# A minibinder for an ERCC4 domain-containing protein

The target is a bacterial ERCC4 domain-containing protein.

Target sequence: MVNDKIIACICEGSAESAIVNKLMDEGKLVFSRDDLLDNEVIRCRSAGKFQEKYLGKGFTKKITVYRILDSRREDFKLNKAYKSKIDVINIITAPEIEMLVIINEGKYLQYSKVKSKTKPSEFCKNTLKFSKVKSTEFITDYFSNVDDLINAIFEYKRLSNIPSGEKCLADLLVKKEG

Starting binder: GLEERARELRAIILALSPILDRLDAEFDRLIENGEDADPVDEEFRAVLKVYNAVYEEWGDVVARI

Co-folded model of the target and the binder:
């Protein structure tokens, strides 16, 4: 595909950033680090902060923004001047990206029985005893084998009741054949 | 007029921005240490709500100039 777009990948937290960086640096995503604005995954929780820091640089290309987030209801309000230049694609990790850890541990069904009262990260911390489950260090070590991570991502898609039209991390994975 | 209002709103944005940066940095530190980050996250979101409202008005004002 001839691509004249710049990509921005926005993650709200350390665990999301660690997973995206791992997949990208292993060549598993539909985009590469060279496609990214400033060659970085952006740690940002605000459309205003994103626009303040990264927009207003004289760019002639459109920007595609992938937002990695755990909420289906968070707005990303762009200034009207930028709406025609920016496409935003939400990649949903609901309820939390730590579902990938729970799935990889074979605990999806056990978690499902308590999901109404317990976040995935709380389950990881309290039941699985992963006290730093949200940290970059934990995620990087835990998913050091990228195949385990990819399998967990596909299992998330298979096991979750994903609403029609919603995208998840599996939608960012490059197909194995080129 | 509109230009003065835009400058006022921009000044508020620039005042709030480093506060958000400090809270984000503290949030990240707590997360990396496995500590409870919920109080800092709550403060961040309260400041962010104000920041987003001001930023939106600023954008609307600038578009009218």
């Amino acid at each position: 595909m001839v691509n004249d777009k710049i990509i921005a990948c926005i993650c709200e937290g350390s665990a999301e950033s660690a997973i995206v960086n791992k997949l990208m640096d292993e060549g598993k995503l539909v985009f590469s680090r060279d496609d990214l604005l400033d060659n970085e995954v952006i740690r940002c929780r605000s459309a205003g902060k994103f626009q303040e820091k990264y927009l207003g640089k004289g760019f002639t290309k459109k920007i595609t923004v992938y937002r990695i987030l755990d909420s289906r209801r968070e707005d990303f309000k762009l200034n009207k001047a930028y709406k025609s230049k920016i496409d935003v694609i939400n990649i949903i990790t609901a309820p939390e990206i730590e579902m990938l850890v729970i799935i990889n541990e074979g605990k999806y069904l056990q978690y499902s029985k308590v999901k109404s009262k317990t976040k995935p990260s709380e389950f990881c911390k309290n039941t699985l005893k992963f006290s730093k489950v949200k940290s970059t260090e934990f995620i990087t070590d835990y998913f050091s084998n990228v195949d385990d991570l990819i399998n967990a991502i596909f299992e998330y898609k298979r096991l979750s009741n994903i609403p029609s039209g919603e995208k998840c991390l599996a939608d960012l994975l490059v197909k194995k054949e080129g | 007029g509109l230009e003065e209002r835009a400058r006022e709103l921009r000044a508020i944005i620039l005042a709030l921005s480093p506060i958000l940066d400090r809270l984000d940095a503290e949030f990240d530190r707590l997360i990396e240490n496995g500590e409870d980050a919920d109080p800092v996250d709550e403060e961040f979101r309260a400041v962010l709500k104000v920041y987003n409202a001001v930023y939106e008005e600023w954008g609307d004002v600038v578009a009218r100039i």

All structures here are computed, and whether a change helps or hurts binding is a prediction that no experiment has checked.

## The tip of helix 1 and the face of helix 2

What happens if the binder takes I31F and E32D, at the end of helix 1? The pair is predicted to diminish binding. Originally, binder I31 rests against target K134, while binder E32 hydrogen-bonds to target S14 and T136 and lies against S135. The variant cannot be placed reliably. Aspartate may be too short or phenylalanine too bulky, and the starting sequence remains the working design.

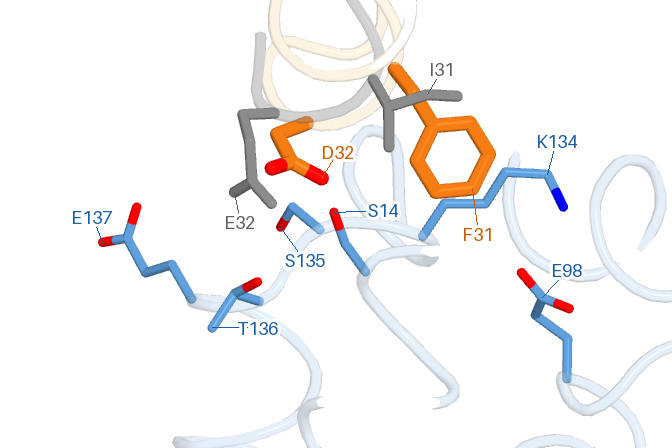
E32D and I31F, overlaid on the starting pose near target S14, K134, S135 and T136, with old side chains gray, new ones orange and target residues blue. Throughout, dashed lines are the polar contacts of just the one model drawn; only those that persist from model to model count as bonds in the text.

How about R45Q and Y51N, in the binder's helix 2? Predicted binding is about the same, so neither is kept. Binder R45 pairs with target E74 but also sits near the like charge of target R45; glutamine largely withdraws from both. Binder Y51 contacts target G48, K49 and E52, whereas asparagine hydrogen-bonds to target S46 as binder N52 lets go of it. Gains and losses may cancel.

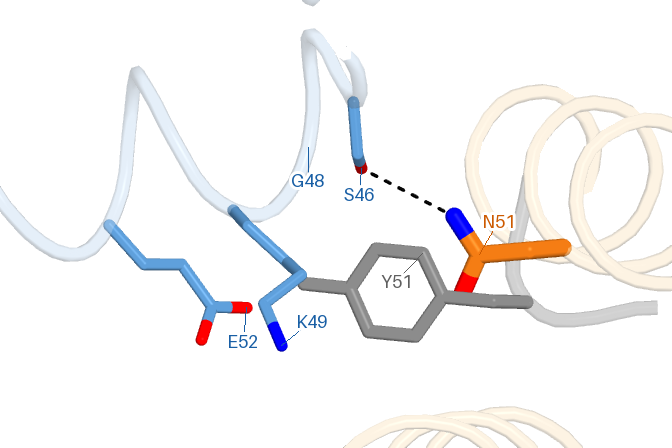
Y51N with target S46, G48, K49 and E52.

What do D24T and N52L do, one in each helix? They are predicted to weaken binding severely, and are dropped. Binder D24 forms a salt bridge with target R45, and binder N52 hydrogen-bonds to target S46. Threonine lacks the charge and leucine the polar group, so either could explain why the variant finds no dependable pose.

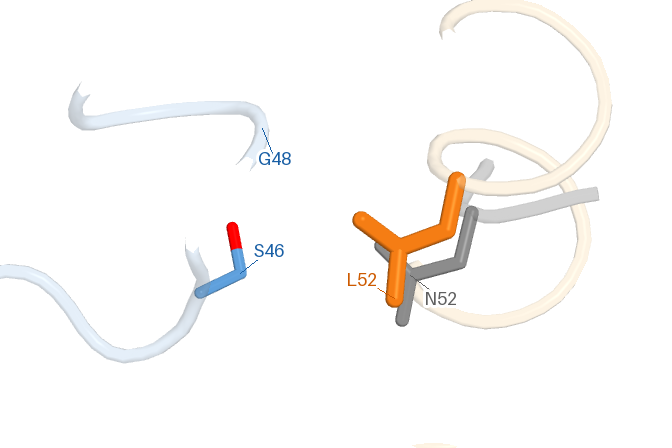
N52L with target S46 and G48.

Now take E32Q with G59E, late in helix 2: which way does it go? This pair is predicted to boost binding and becomes the working design. Binder Q32 keeps glutamate's hydrogen bonds to target S14 and T136, suggesting that reach matters more than charge here. Binder G59 only grazes target N79, but E59 lies against it and hydrogen-bonds to both it and target Q51. Binder D24 also gains a salt bridge to target R43, and binder D28 a hydrogen bond to target S14. Neither swap can claim the gain alone.

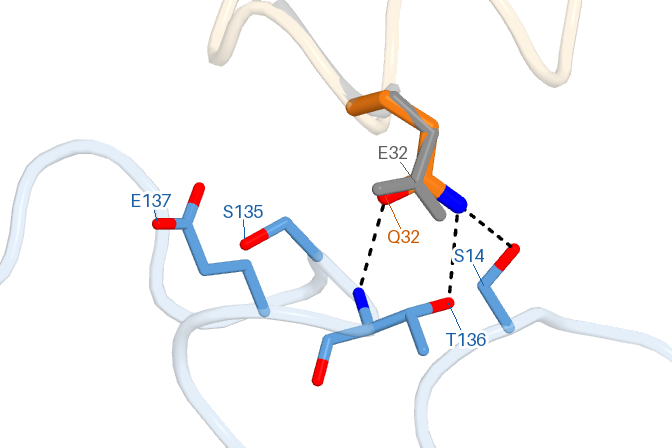
E32Q with target S14, S135, T136 and E137.

What if two binder tyrosines become serines, Y51S and Y55S? The calculation strongly disfavors this variant, and it is set aside. Binder Y51 covers target G48 and K49, while binder Y55 covers target G48 and E52 and hydrogen-bonds to the latter. No trustworthy pose emerges with the serines, perhaps because removing both rings leaves too little surface to meet the target.

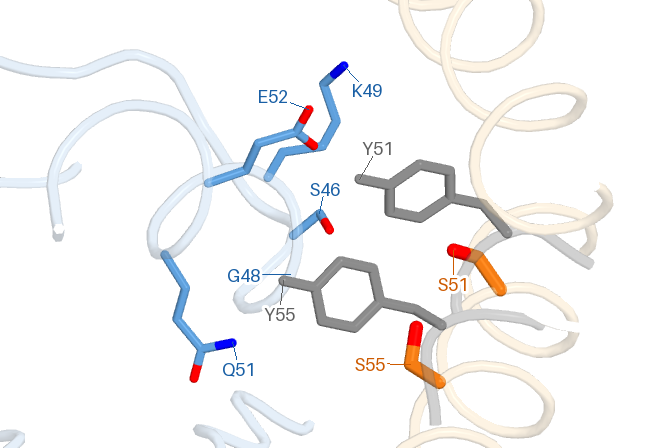
Y51S and Y55S with target G48, K49, Q51 and E52.

And Q32W together with F44Y, in helix 2? Binding is predicted to weaken sharply, so the working design stands. Tryptophan is a bulky substitute for the glutamine that bonds to target S14 and T136. Tyrosine adds a hydroxyl to the ring of binder F44, which lies against target R45. With the variant's placement uncertain, crowding at either site is only a guess.

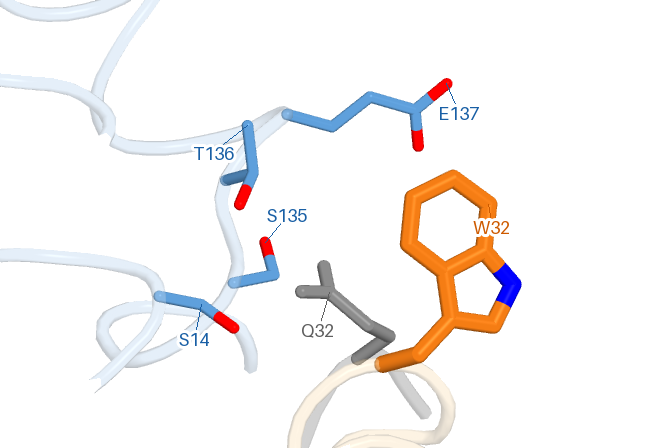
Q32W with target S14, S135, T136 and E137.

## The far ends of the helices

How does the binder fare with F27K and I31V, both in helix 1? The swaps are predicted to strengthen binding, and both are carried forward. Binder V31 still meets target K134. Binder F27 hardly reaches target R43, and K27 puts a positive charge near target R43 and R45, which would ordinarily repel. Binder D24 gains close contact with target R43, while binder L20 leaves target K49. These contacts offer no clear explanation.

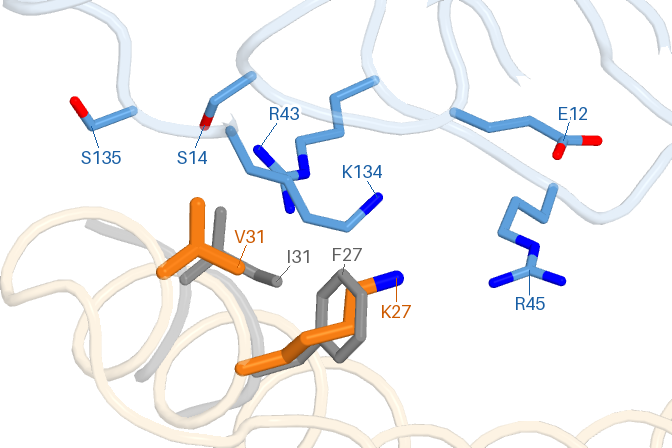
F27K and I31V with target R43, R45 and K134.

What does A63E do, near the binder's C-terminus? Predicted binding is essentially unchanged. Neither alanine nor glutamate holds a steady contact with the target, so the new charge apparently has nothing to act on. Alanine stays.

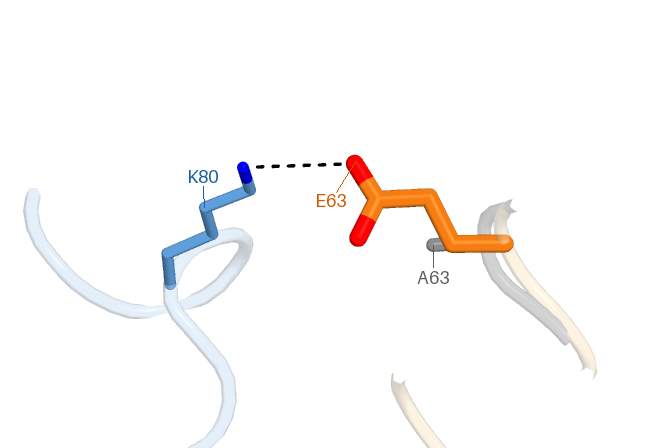
A63E with target K80.

What about a lone D28S in helix 1? It is predicted to diminish binding greatly and is not kept. Binder D28 lies against target R43, forms a salt bridge with it and hydrogen-bonds to target S14. Serine only brushes R43. The neighbors suffer too: binder D24 loosens against target R43, and binder Q32 loses target S14 and S135. As this is the only swap, we can infer that the aspartate anchors the whole patch.

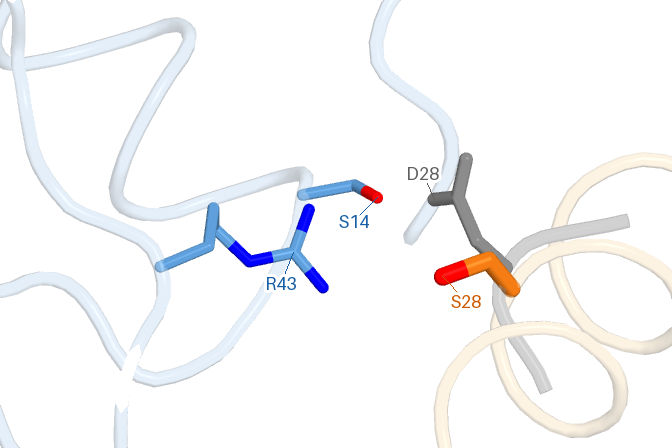
D28S with target S14 and R43.

## Along helix 2 and across to helix 1

Suppose the only swap is Y51H: what then? The calculation favors it, and it enters the working design. Binder Y51 presses against target S46 and K49, and histidine keeps the K49 contact. Binder Y55 gains a hydrogen bond to the backbone of target G48, although binder N52 loses its bond to target S46. The smaller ring may let the helix settle differently.

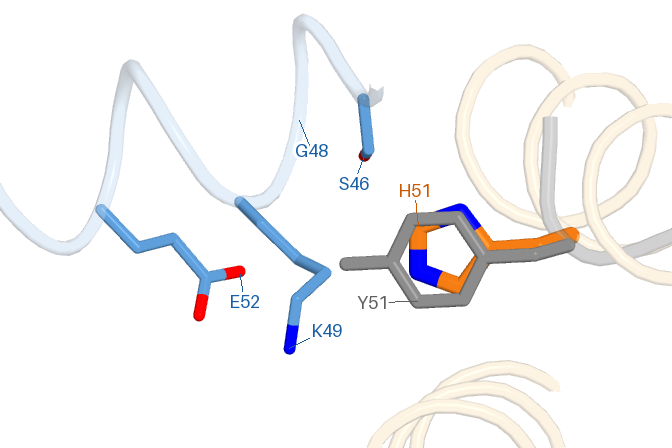
Y51H with target S46, G48, K49 and E52.

Where do L48M and E59L take the binder? They are predicted to weaken binding substantially, and both are discarded. Binder M48 keeps leucine's contacts with target R45 and S46 and adds target E74. Binder L59 still touches target N79 but cannot make glutamate's hydrogen bonds to it or to target Q51. Binder D24 also loses its salt bridge to target R43. The added nonpolar contact seems a poor trade for these polar bonds.

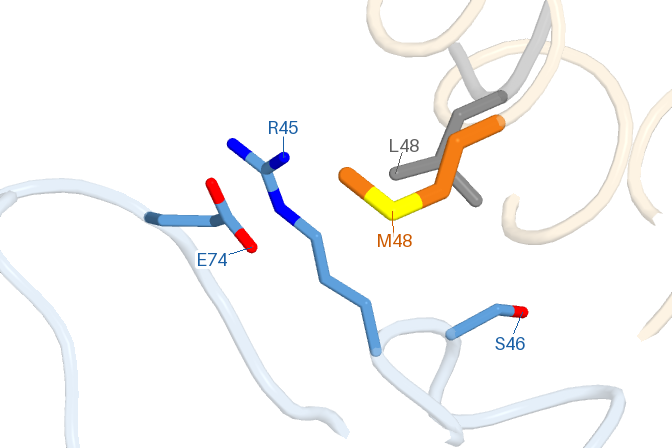
L48M with target R45, S46 and E74.

What comes of A37G, near the start of helix 2, combined with E56Q? The variant is predicted to boost binding and takes over as the working design. Binder position 37 has no steady target contact before or after, and position 56 only skims target K77 either way. Elsewhere, binder R45 gains a salt bridge to target D70 and binder L48 reaches target E74, though binder D38 nears the like charge of target E96. Any benefit appears indirect, perhaps a small shift of the helix.

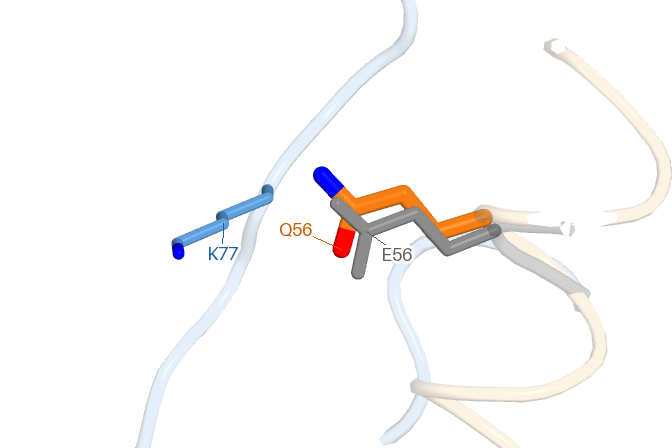
E56Q with target K77.

How do D28G and L48F compare? The calculation disfavors them heavily, so they go no further. Glycine removes the side chain that holds target R43 and S14, and phenylalanine puts a large ring where leucine fits against target R45, S46 and E74. The variant has no reliable pose. Given D28S, losing the aspartate could suffice, so we learn little about phenylalanine.

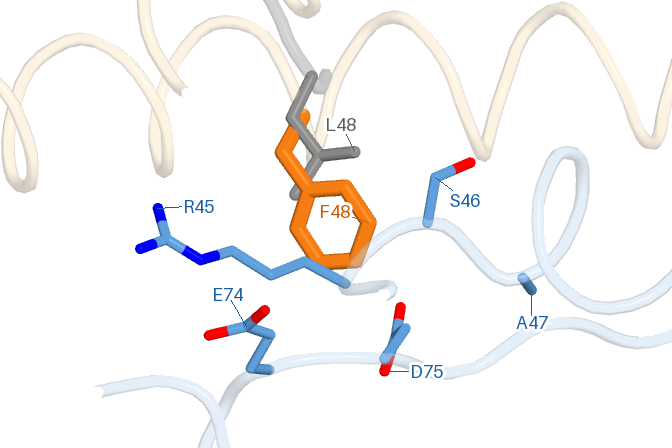
L48F with target R45, S46 and E74.

What is the effect of H51D on its own? It makes little difference to predicted binding, and histidine remains. In the working design, binder H51 now hydrogen-bonds to target S46 and rests on target K49. Aspartate keeps the S46 bond but forms no salt bridge with K49, and binder Y55 loses its bond to the backbone of target G48. A ring seems dispensable at 51 when another side chain reaches S46.

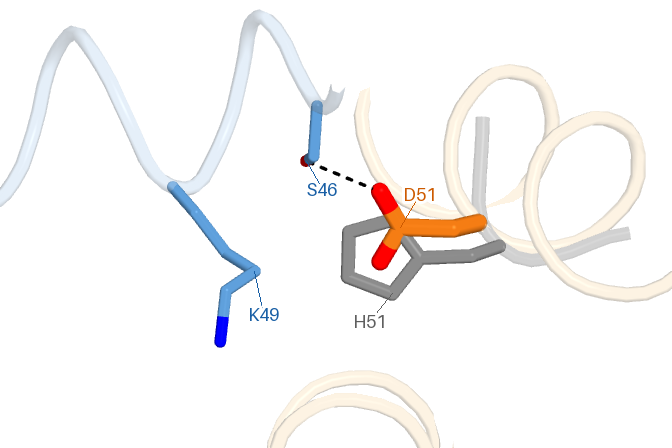
H51D with target S46 and K49.

## Around the target's R43 and R45

What follows from V31G and F44W in the binder? A large drop in binding is predicted, and the variant is left behind. Glycine nearly abandons valine's contact with target K134, while tryptophan keeps phenylalanine's contact with target R45 and extends to target E74. Binder S17 loses its hydrogen bond to target K49, and binder Q32 its bond to the backbone of target T136. Glycine may loosen the helix, or the larger ring may displace it.

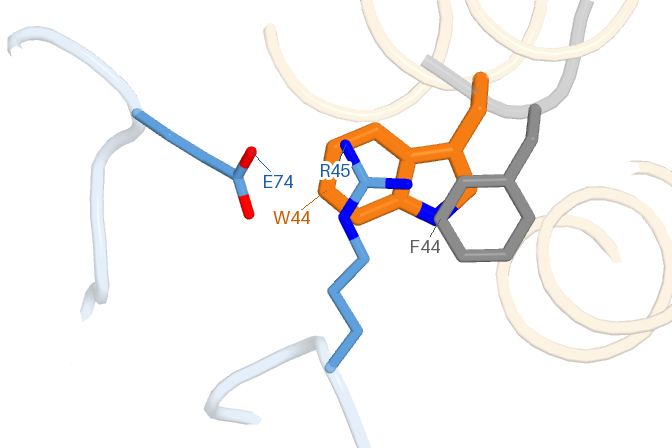
F44W with target R45 and E74.

How does the calculation treat D24E with E59T? It disfavors the pair, and neither is adopted. Binder E24 keeps the salt bridge to target R43, but both it and binder D28 lose their close fit against that arginine. Binder T59 touches target N79 without hydrogen-bonding to it or to target Q51. The result echoes E59L, though the longer acid at 24 may share the blame.

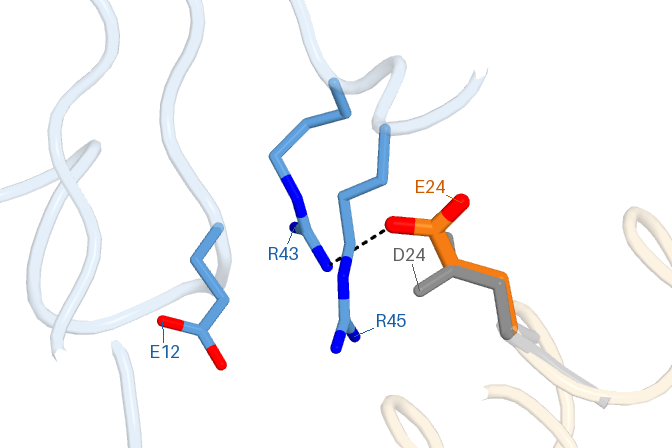
D24E with target E12, R43 and R45.

What if the binder carries D28Q and L48N? Binding is predicted to diminish steeply, so the working design is unchanged. Binder Q28 still hydrogen-bonds to target S14 and lies against target R43, but has no charge for a salt bridge. Binder N48 keeps target S46 while losing target R45 and E74. Hydrogen bonding may be no substitute for charge at 28, although the loss at 48 could also account for the result.

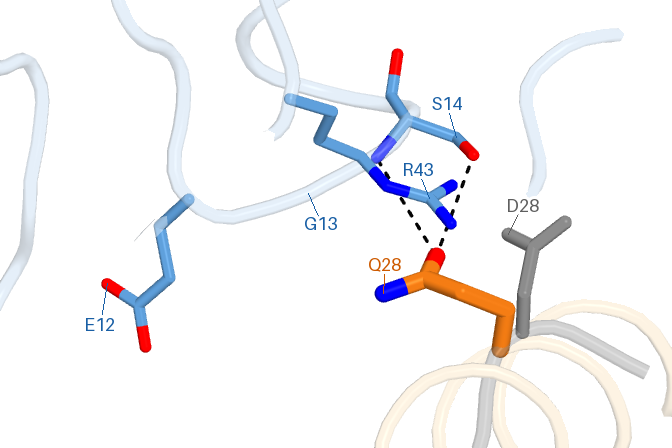
D28Q with target G13, S14 and R43.

And L48N paired with D21M, in helix 1? This variant is predicted to weaken binding greatly and is not retained. Methionine gives up binder D21's salt bridge to target K49, and binder S17 loses its hydrogen bond to the same lysine. Binder N48 makes only glancing contact with target R45, S46 and E74. Both variants containing L48N fare badly, which points toward leucine at 48 without isolating its role.

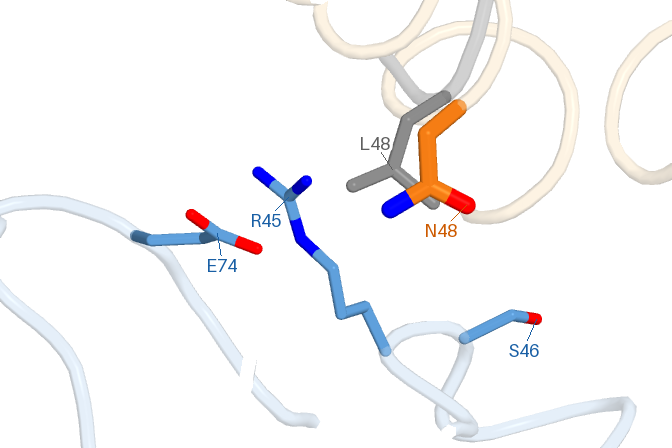
L48N with target R45, S46 and E74.

## The interface as a whole

The best design carries F27K, I31V, E32Q, A37G, Y51H, E56Q and G59E. It is predicted to bind far more strongly than the starting binder, and its interface is modelled with confidence.

Final binder: GLEERARELRAIILALSPILDRLDAEKDRLVQNGEDGDPVDEEFRAVLKVHNAVYQEWEDVVARI

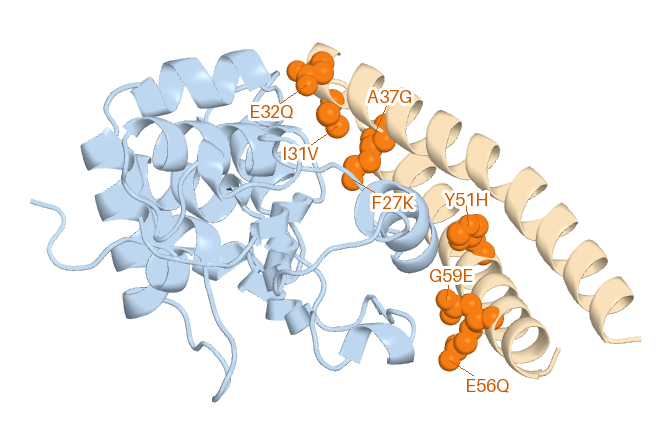
The final complex, with the target pale blue, the binder pale orange and side chains that differ from the start as orange spheres.

What does this target want? On the binder's helix 1, the predictions favor acids facing the target's basic residues: D21 at K49, and D24 and D28 at R43. The case for D28 is clearest, since replacing it alone is very costly. They also favor a modest nonpolar side chain at 31 against target K134, and glutamine's polar reach from 32 to target S14 and T136.

On helix 2, they favor F44 and L48 against target R45, with the leucine also meeting target S46 and E74. Binder Y55 covers target G48 and E52, and E59 hydrogen-bonds to target Q51 and N79. Position 51 does better with histidine than tyrosine and tolerates aspartate. Binder R45 pairs with target E12, D70 and E74, though its necessity is unproven, and position 63 appears indifferent to an added acid.

The calculation disfavors neutralizing the acids of helix 1 at 21, 24 or 28, shrinking both 51 and 55 to serine, putting large rings at 31 or 32, enlarging F44, or replacing L48 or E59. Apart from D28, these cautions rest on paired swaps, so the cost of each alone remains uncertain.